User: The target is an archaeal thermonuclease family protein.
Target sequence: MVQRKKSVRRKVQKVIDGDTFTVRNRVGGSQYIRVAGVNAPEKGQRGYASAKKDLSKLKGKTVTLRPKAKSYGRTVADVIYKRKKLRDK
Starting nanobody binder, numbered sequentially like the target: QVQLQESGGGSVQAGGSLKLSCAASGRTGRVLMWGWFRQAPGQDREFVATIEWNGSTDYADSVKGRFTISRDNAKNTGYLQMNSLKPEDTAVYYCAAIIADEDDPDSASRYWGQGTQVTVSS

The two are predicted to dock like this:
Amino acid sequence: MVQRKKSVRRKVQKVIDGDTFTVRNRVGGSQYIRVAGVNAPEKGQRGYASAKKDLSKLKGKTVTLRPKAKSYGRTVADVIYKRKKLRDK
Amino acid sequence: QVQLQESGGGSVQAGGSLKLSCAASGRTGRVLMWGWFRQAPGQDREFVATIEWNGSTDYADSVKGRFTISRDNAKNTGYLQMNSLKPEDTAVYYCAAIIADEDDPDSASRYWGQGTQVTVSS
Repeated sequence: MVQRKKSVRRKVQKVIDGDTFTVRNRVGGSQYIRVAGVNAPEKGQRGYASAKKDLSKLKGKTVTLRPKAKSYGRTVADVIYKRKKLRDK
Repeated sequence: QVQLQESGGGSVQAGGSLKLSCAASGRTGRVLMWGWFRQAPGQDREFVATIEWNGSTDYADSVKGRFTISRDNAKNTGYLQMNSLKPEDTAVYYCAAIIADEDDPDSASRYWGQGTQVTVSS
């Protein structure tokens, strides 16, 4: 049966910044997950460390990923934890 | 800290080739991913290619079959071989790297180089 976009569950491994983390097994062809709907500061910008610290609360936790697109070598996905989708406040 | 330095840019006639290099220096952990991006005047930065630690690659459709990304882990260096260059490939090329943080196995950081100009004349 041909599969279309599906949600998958993955453990958060490494956090890169406030909107990107890694998983062990690829999703959408990449181990790098870009959180859809979150635009975190880049390294060197105000708020970078705080945003990274916030996302880092998910390290070791299992999240549900719904892939949406590919961008900059990352899989852009909705990230759901405890039935809530991560997004900018 | 960690610095990325691009080299190998320059001018070439259409149909020609260039090889870009990006060297990581400073206190570096394992480079998890190398990437190349480019930016032409008046445009947003565009994805070109990535290579993961395990050798898996991804390319923008506009460069598939012409560009090859590679890495040399012993030299902490990423490469972009650009063949069959077109005037549309003219841009500043930026390398990026995602590098594991020292002393934290669950954290990594993204770094950007300063950019190198590639100009392809007809």

Expert: The structures and effects described here come from computational prediction and may differ from real binding.

User: What does the first trial, p.Ser56Glu/p.Ala108Trp/p.Arg110Glu in the binder, do?

Expert: It is predicted to bind much more weakly than the start. Ser56 in CDR2 hydrogen-bonds to target Arg26. In CDR3, Ala108's backbone bonds to target Val15 and Lys52, and Arg110 lies near target Arg74. Glutamates look suited to those arginines, yet no reliable pose emerges. Tryptophan may crowd the backbone pairing, though no mutation is tested alone.

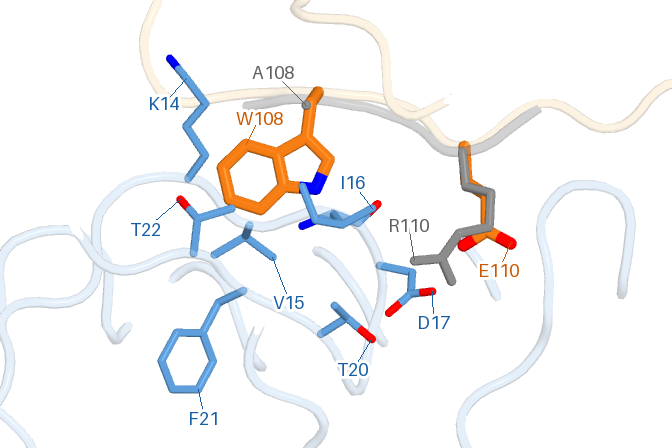
Mutations p.Ala108Trp/p.Arg110Glu, overlaid on the earlier pose near target Val15, Ile16 and Asp17, with old side chains gray, new ones orange and target residues blue. Each close-up shows one of several predicted models, with close polar atoms joined by dashes; the discussion ignores those that don't recur across predictions.

User: What about p.Asp101Thr in CDR3?

Expert: Predicted affinity decreases. Asp101 forms a salt bridge with Lys52 on a target helix. Neutral threonine cannot replace that charge pairing, which probably explains why the pose becomes uncertain.

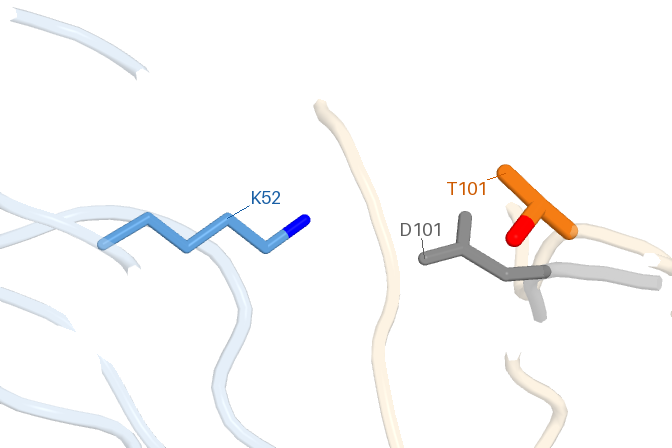
Mutation p.Asp101Thr beside target Lys52.

User: And p.Asp106Tyr, in the same loop?

Expert: It is predicted to bind more tightly and becomes the best design so far. Both residues pair backbone to backbone with target Val15 and rest against target Lys59, so the contacts don't explain the gain. An aromatic face may cover the lysine's hydrocarbon stem better.

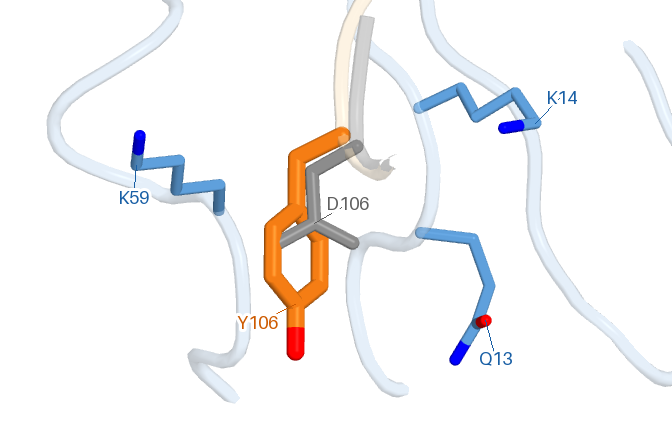
Mutation p.Asp106Tyr near target Gln13, Lys14 and Lys59.

User: With Tyr106 kept, how does p.Ser56Arg/p.Asp58His in CDR2 fare?

Expert: Predicted affinity increases, and both mutations are carried forward. Arg56 trades serine's hydrogen bond to target Arg26 for packing against it, despite their like charges. His58 lies against target Gly73, whose backbone Asp58 hydrogen-bonded. Arginines can stack, so added surface contact may outweigh repulsion, but the credit cannot be divided.

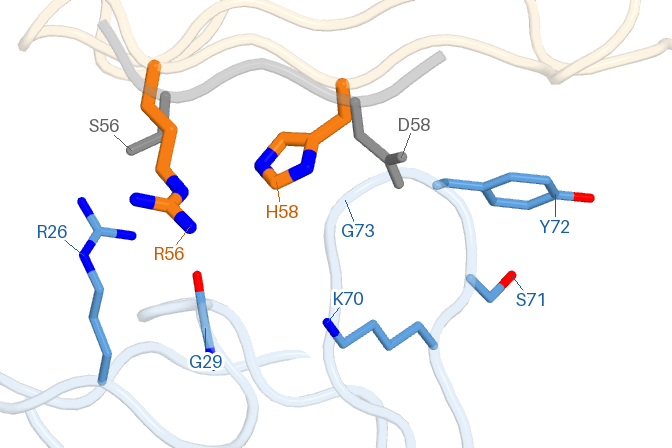
Mutations p.Ser56Arg/p.Asp58His near target Arg26, Tyr72 and Gly73.

User: What happens with p.Thr50Val/p.Ser109Asp/p.Arg110Lys?

Expert: This is predicted to bind worse than the best design so far. Val50 in CDR2, like threonine, only grazes the target. Asp109 turns serine's hydrogen bond to target Lys52 into a salt bridge and reaches target Lys43 and Tyr48, but binder Asp101 loses its own bridge to Lys52. Lys110 gives up arginine's packing on target Ile16 and bridge to target Asp17. The losses seem to outweigh the gains.

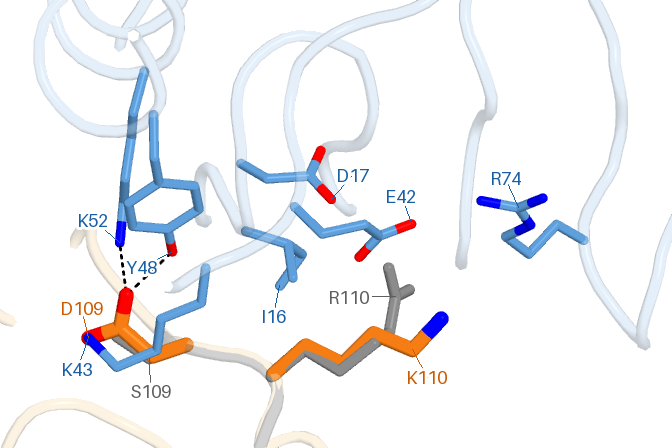
Mutations p.Ser109Asp/p.Arg110Lys near target Ile16, Asp17, Lys43, Tyr48 and Lys52.

User: How about p.Glu52Tyr in CDR2?

Expert: It is expected to hurt greatly. Binder Glu52 bridges to target Arg26 and packs against target Tyr32. Tyrosine keeps the packing and hydrogen-bonds to the backbone of target Gly73, but the salt bridge goes, as does binder Met33's contact with Tyr32. The negative charge appears to matter here.

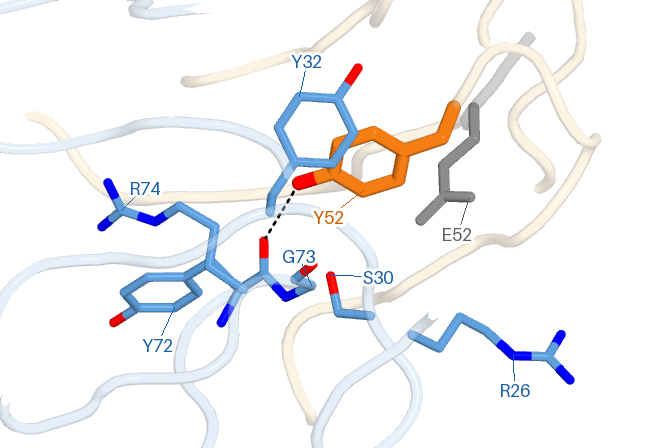
Mutation p.Glu52Tyr among target Arg26, Tyr32 and Gly73.

User: What does p.Leu32Glu/p.Asn54Trp/p.Arg56Ser do?

Expert: The variant is predicted to bind far more weakly. Leu32 in CDR1 sits against target Lys14, while Asn54 brushes target Arg26 and Arg56 packs against it. With no dependable pose for the variant, lost packing and tryptophan's bulk are both only suspects.

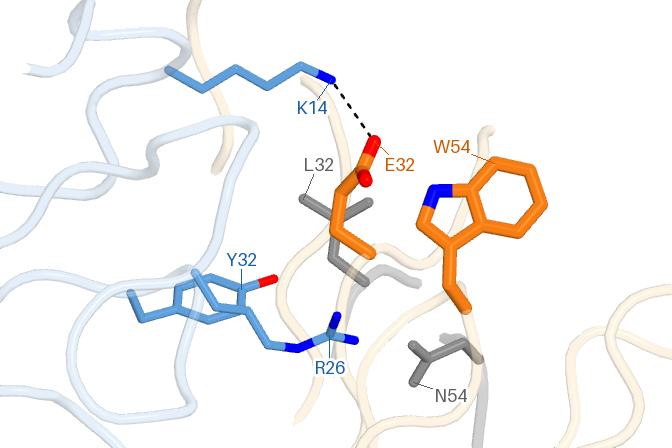
Mutations p.Leu32Glu/p.Asn54Trp near target Lys14, Arg26 and Tyr32.

User: And p.Tyr106Arg/p.Tyr111Glu in CDR3?

Expert: Predicted affinity decreases. Arg106 keeps tyrosine's contacts with target Val15 and Lys59, adding a backbone hydrogen bond with the latter. Glu111 still packs on target Lys43 and gains a salt bridge to it. However, binder Asp101 loses its bridge to target Lys52, suggesting that a new charge pair need not repay disturbing an existing one.

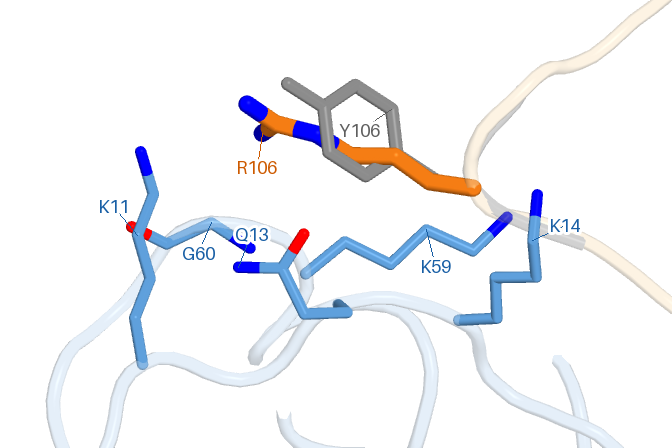
Mutation p.Tyr106Arg near target Lys14, Lys59 and Gly60.

User: What comes of p.Leu32Phe/p.Ser109Gln?

Expert: The pair is predicted to bind much worse. Leu32 contacts target Lys14, and Ser109 hydrogen-bonds to target Lys52. Both replacements are larger and may fit poorly, but the pose is too uncertain to tell.

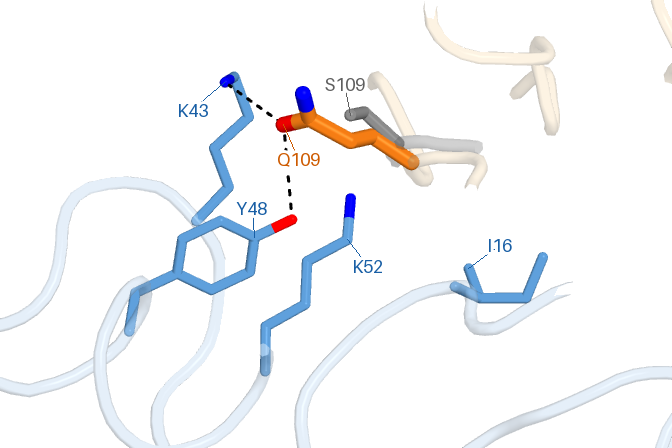
Mutation p.Ser109Gln near target Lys43, Tyr48 and Lys52.

User: How does p.Glu52Ala/p.Tyr106Phe compare?

Expert: Predicted affinity decreases sharply, and no convincing pose remains. Phenylalanine keeps the ring that lay against target Lys59, whereas alanine removes the charge paired with target Arg26. Given the result with p.Glu52Tyr, losing binder Glu52 is the likelier cause.

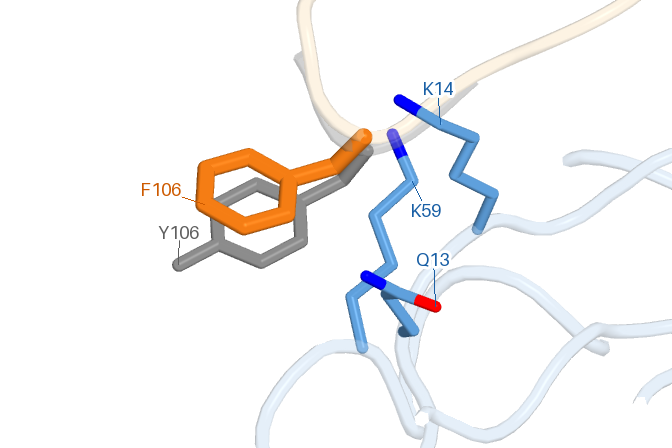
Mutation p.Tyr106Phe near target Gln13, Lys14 and Lys59.

User: What about p.Arg56Ile/p.Ile98Phe/p.Ser107Arg?

Expert: This is expected to hurt badly. Arg56 packs on target Arg26; in CDR3, Ile98 nestles against target Ile16 and Tyr32, and Ser107 hydrogen-bonds to target Lys52. The variant has no trustworthy pose. Phenylalanine could crowd the hydrophobic patch, or Arg107 could repel Lys52.

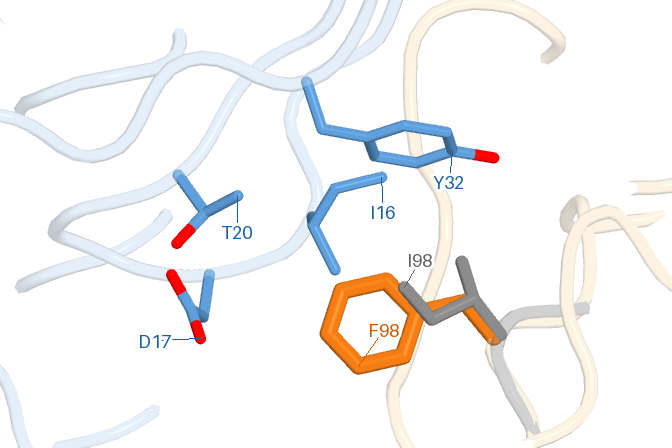
Mutation p.Ile98Phe, overlaid on the earlier pose near target Ile16 and Tyr32.

User: And p.Thr28Ile in CDR1?

Expert: Predicted affinity is essentially unchanged, so Thr28 stays. Neither residue makes lasting contact with the target, leaving the extra hydrophobic surface no apparent partner.

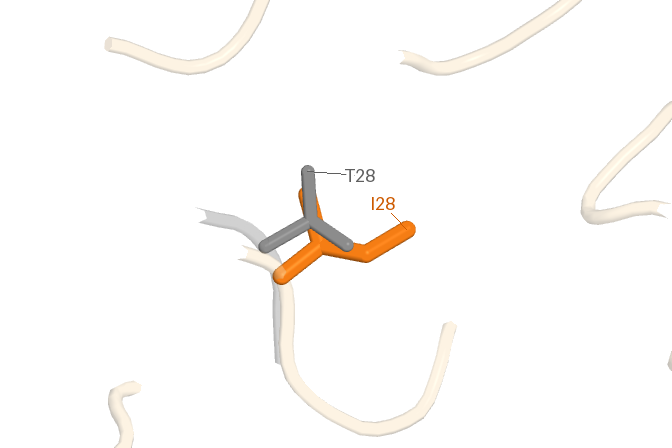
Mutation p.Thr28Ile, with no target residue close enough to draw.

User: What does p.Ile98Leu/p.Ser109Thr do?

Expert: It is predicted to bind far worse, with no reliable pose. Ile98 contacts target Ile16 and Tyr32, and Ser109 bonds to target Lys52. Both mutations are conservative, but leucine branches farther from the backbone than isoleucine and might fit that patch differently.

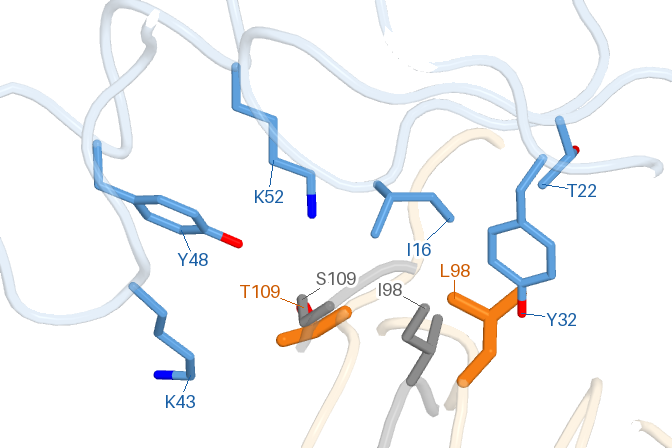
Mutations p.Ile98Leu/p.Ser109Thr near target Ile16, Tyr32 and Lys52.

User: How about p.Ile98Val/p.Ser109Val/p.Arg110His?

Expert: This is predicted to bind more weakly. Val98 preserves the packing on target Ile16 and Tyr32. Val109 contacts target Lys43 instead of bonding to target Lys52, and His110 loses arginine's bridge to target Asp17 and only skims Ile16. Binder Asp101 again loses its bridge to Lys52. Any of these losses could contribute.

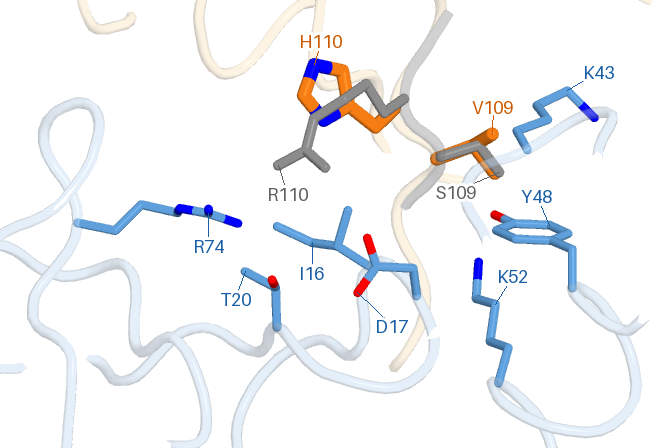
Mutations p.Ser109Val/p.Arg110His near target Ile16, Asp17, Lys43 and Lys52.

User: What happens with p.Asn54Asp/p.Glu102Ile/p.Ser109Thr?

Expert: It is predicted to bind better and becomes the best design so far. Asp54 turns a glancing contact with target Arg26 into a salt bridge, a plausible but unisolated source of the gain. Position 102 in CDR3 has no steady contact either way. Thr109 swaps the hydrogen bond to target Lys52 for packing on target Lys43. Its tolerance here points to Leu98 as the earlier problem in p.Ile98Leu/p.Ser109Thr.

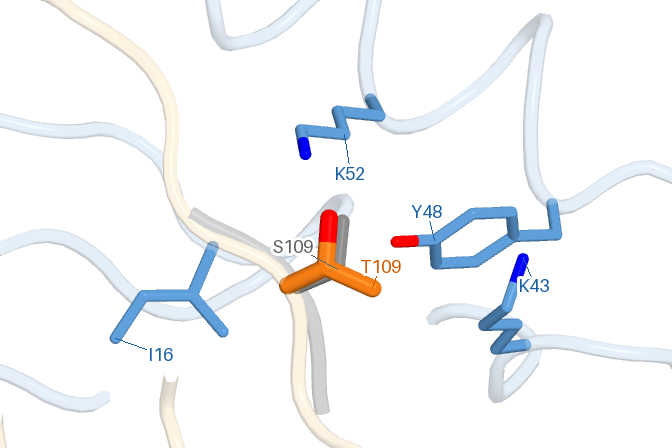
Mutation p.Ser109Thr near target Lys43, Tyr48 and Lys52.

User: Building on that design, what does p.Tyr106Ile do?

Expert: Predicted affinity decreases steeply, and the pose becomes uncertain. Tyr106 pairs with target Val15's backbone and lies against target Lys59. Aspartate, tyrosine and arginine all hold that arrangement, so isoleucine's branching next to the backbone may be what disrupts it.

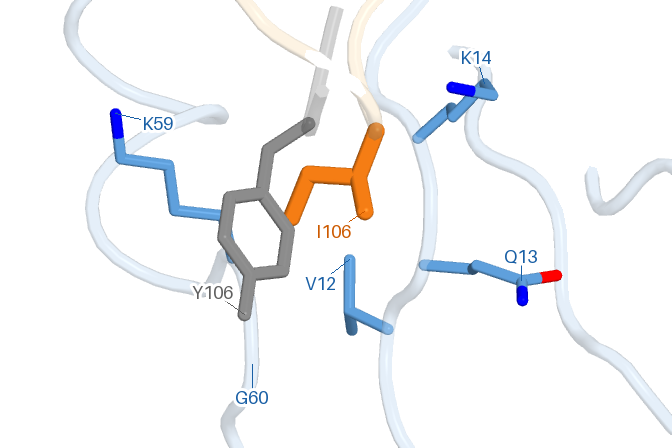
Mutation p.Tyr106Ile, overlaid on the earlier pose near target Lys14 and Lys59.

User: And p.Leu32Trp/p.His58Thr/p.Asp101Gln?

Expert: This is predicted to bind much more weakly, without a credible pose. It alters Leu32's packing on target Lys14 and His58's on target Gly73, and removes the charge paired with target Lys52. Neutralizing Asp101 is already expected to hurt alone, though the other mutations may add to the damage.

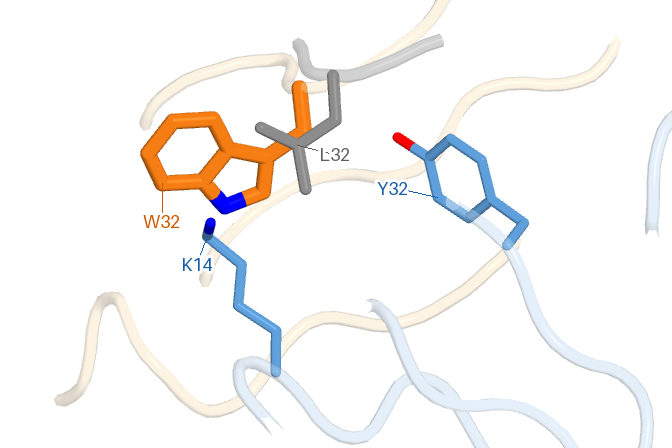
Mutation p.Leu32Trp near target Lys14 and Tyr32.

User: What about p.Pro105Ile in CDR3?

Expert: It is predicted to bind about as well, so Pro105 stays. Either residue hydrogen-bonds to target Lys14 through its backbone, which may be why the side chain matters little.

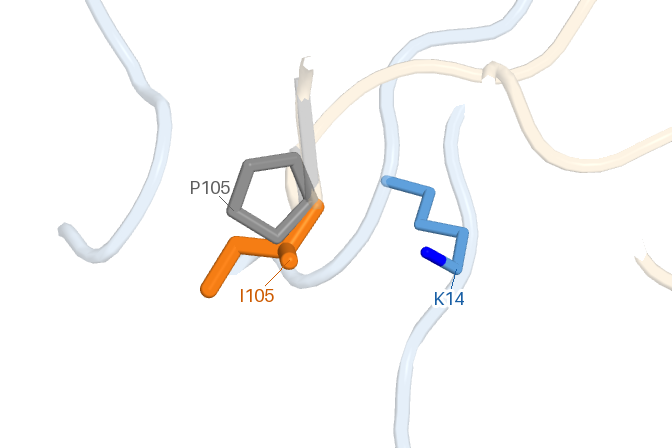
Mutation p.Pro105Ile beside target Lys14.

User: How does p.Ala100Glu/p.Pro105Tyr/p.Tyr106Phe in CDR3 fare?

Expert: Predicted affinity stays about level, and the mutations are not kept. Glu100 packs on and bridges to target Lys14, which alanine only brushed. Tyr105 retains the backbone bond to Lys14, and Phe106 the contacts with target Val15 and Lys59. The contacts don't explain why the added bridge brings no net gain.

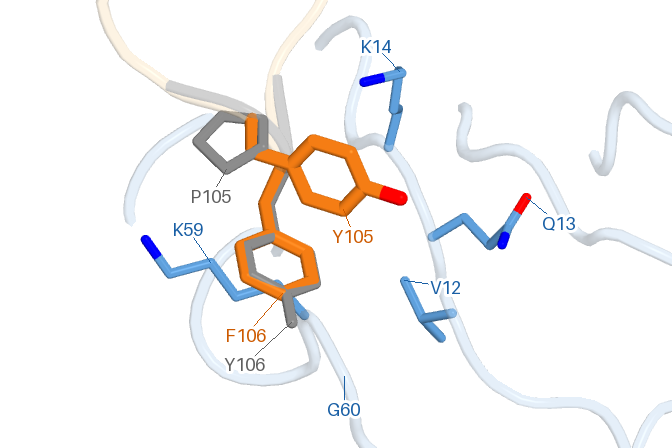
Mutations p.Pro105Tyr/p.Tyr106Phe near target Lys14 and Lys59.

User: Which design is best overall, and what does this target want?

Expert: The best carries p.Asn54Asp/p.Ser56Arg/p.Asp58His/p.Glu102Ile/p.Asp106Tyr/p.Ser109Thr. It is predicted to bind much more tightly than the start, with moderate confidence in its interface.

Its sequence is: QVQLQESGGGSVQAGGSLKLSCAASGRTGRVLMWGWFRQAPGQDREFVATIEWDGRTHYADSVKGRFTISRDNAKNTGYLQMNSLKPEDTAVYYCAAIIADIDDPYSATRYWGQGTQVTVSS

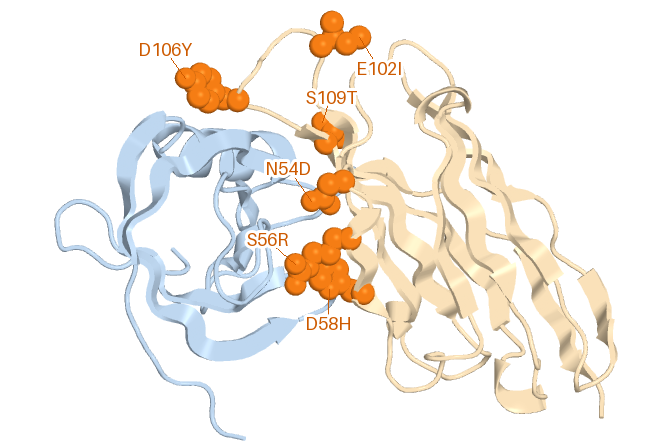
The final complex, with the target pale blue, the binder pale orange and side chains differing from the start as orange spheres.

The predictions favor acidic binder residues facing the target's positive charges: Glu52 and Asp54 at Arg26, and Asp101 at Lys52. Binder Asp104 also bridges to target Lys59, though it is never varied. They favor keeping the backbone pairing of binder positions 106 and 108 with target Val15, with an aromatic residue at 106 against Lys59.

For packing, they favor binder Ile98 against target Ile16 and Tyr32, and the Arg56 and His58 pair against target Arg26 and Gly73. Binder Leu32, Ala108 and Arg110 are safest kept, although they are only changed in combinations. Positions 28 and 105 appear tolerant.

The predictions argue against neutralizing binder Glu52 or Asp101, placing isoleucine at 106, or adding salt bridges at the expense of Asp101's bridge to target Lys52.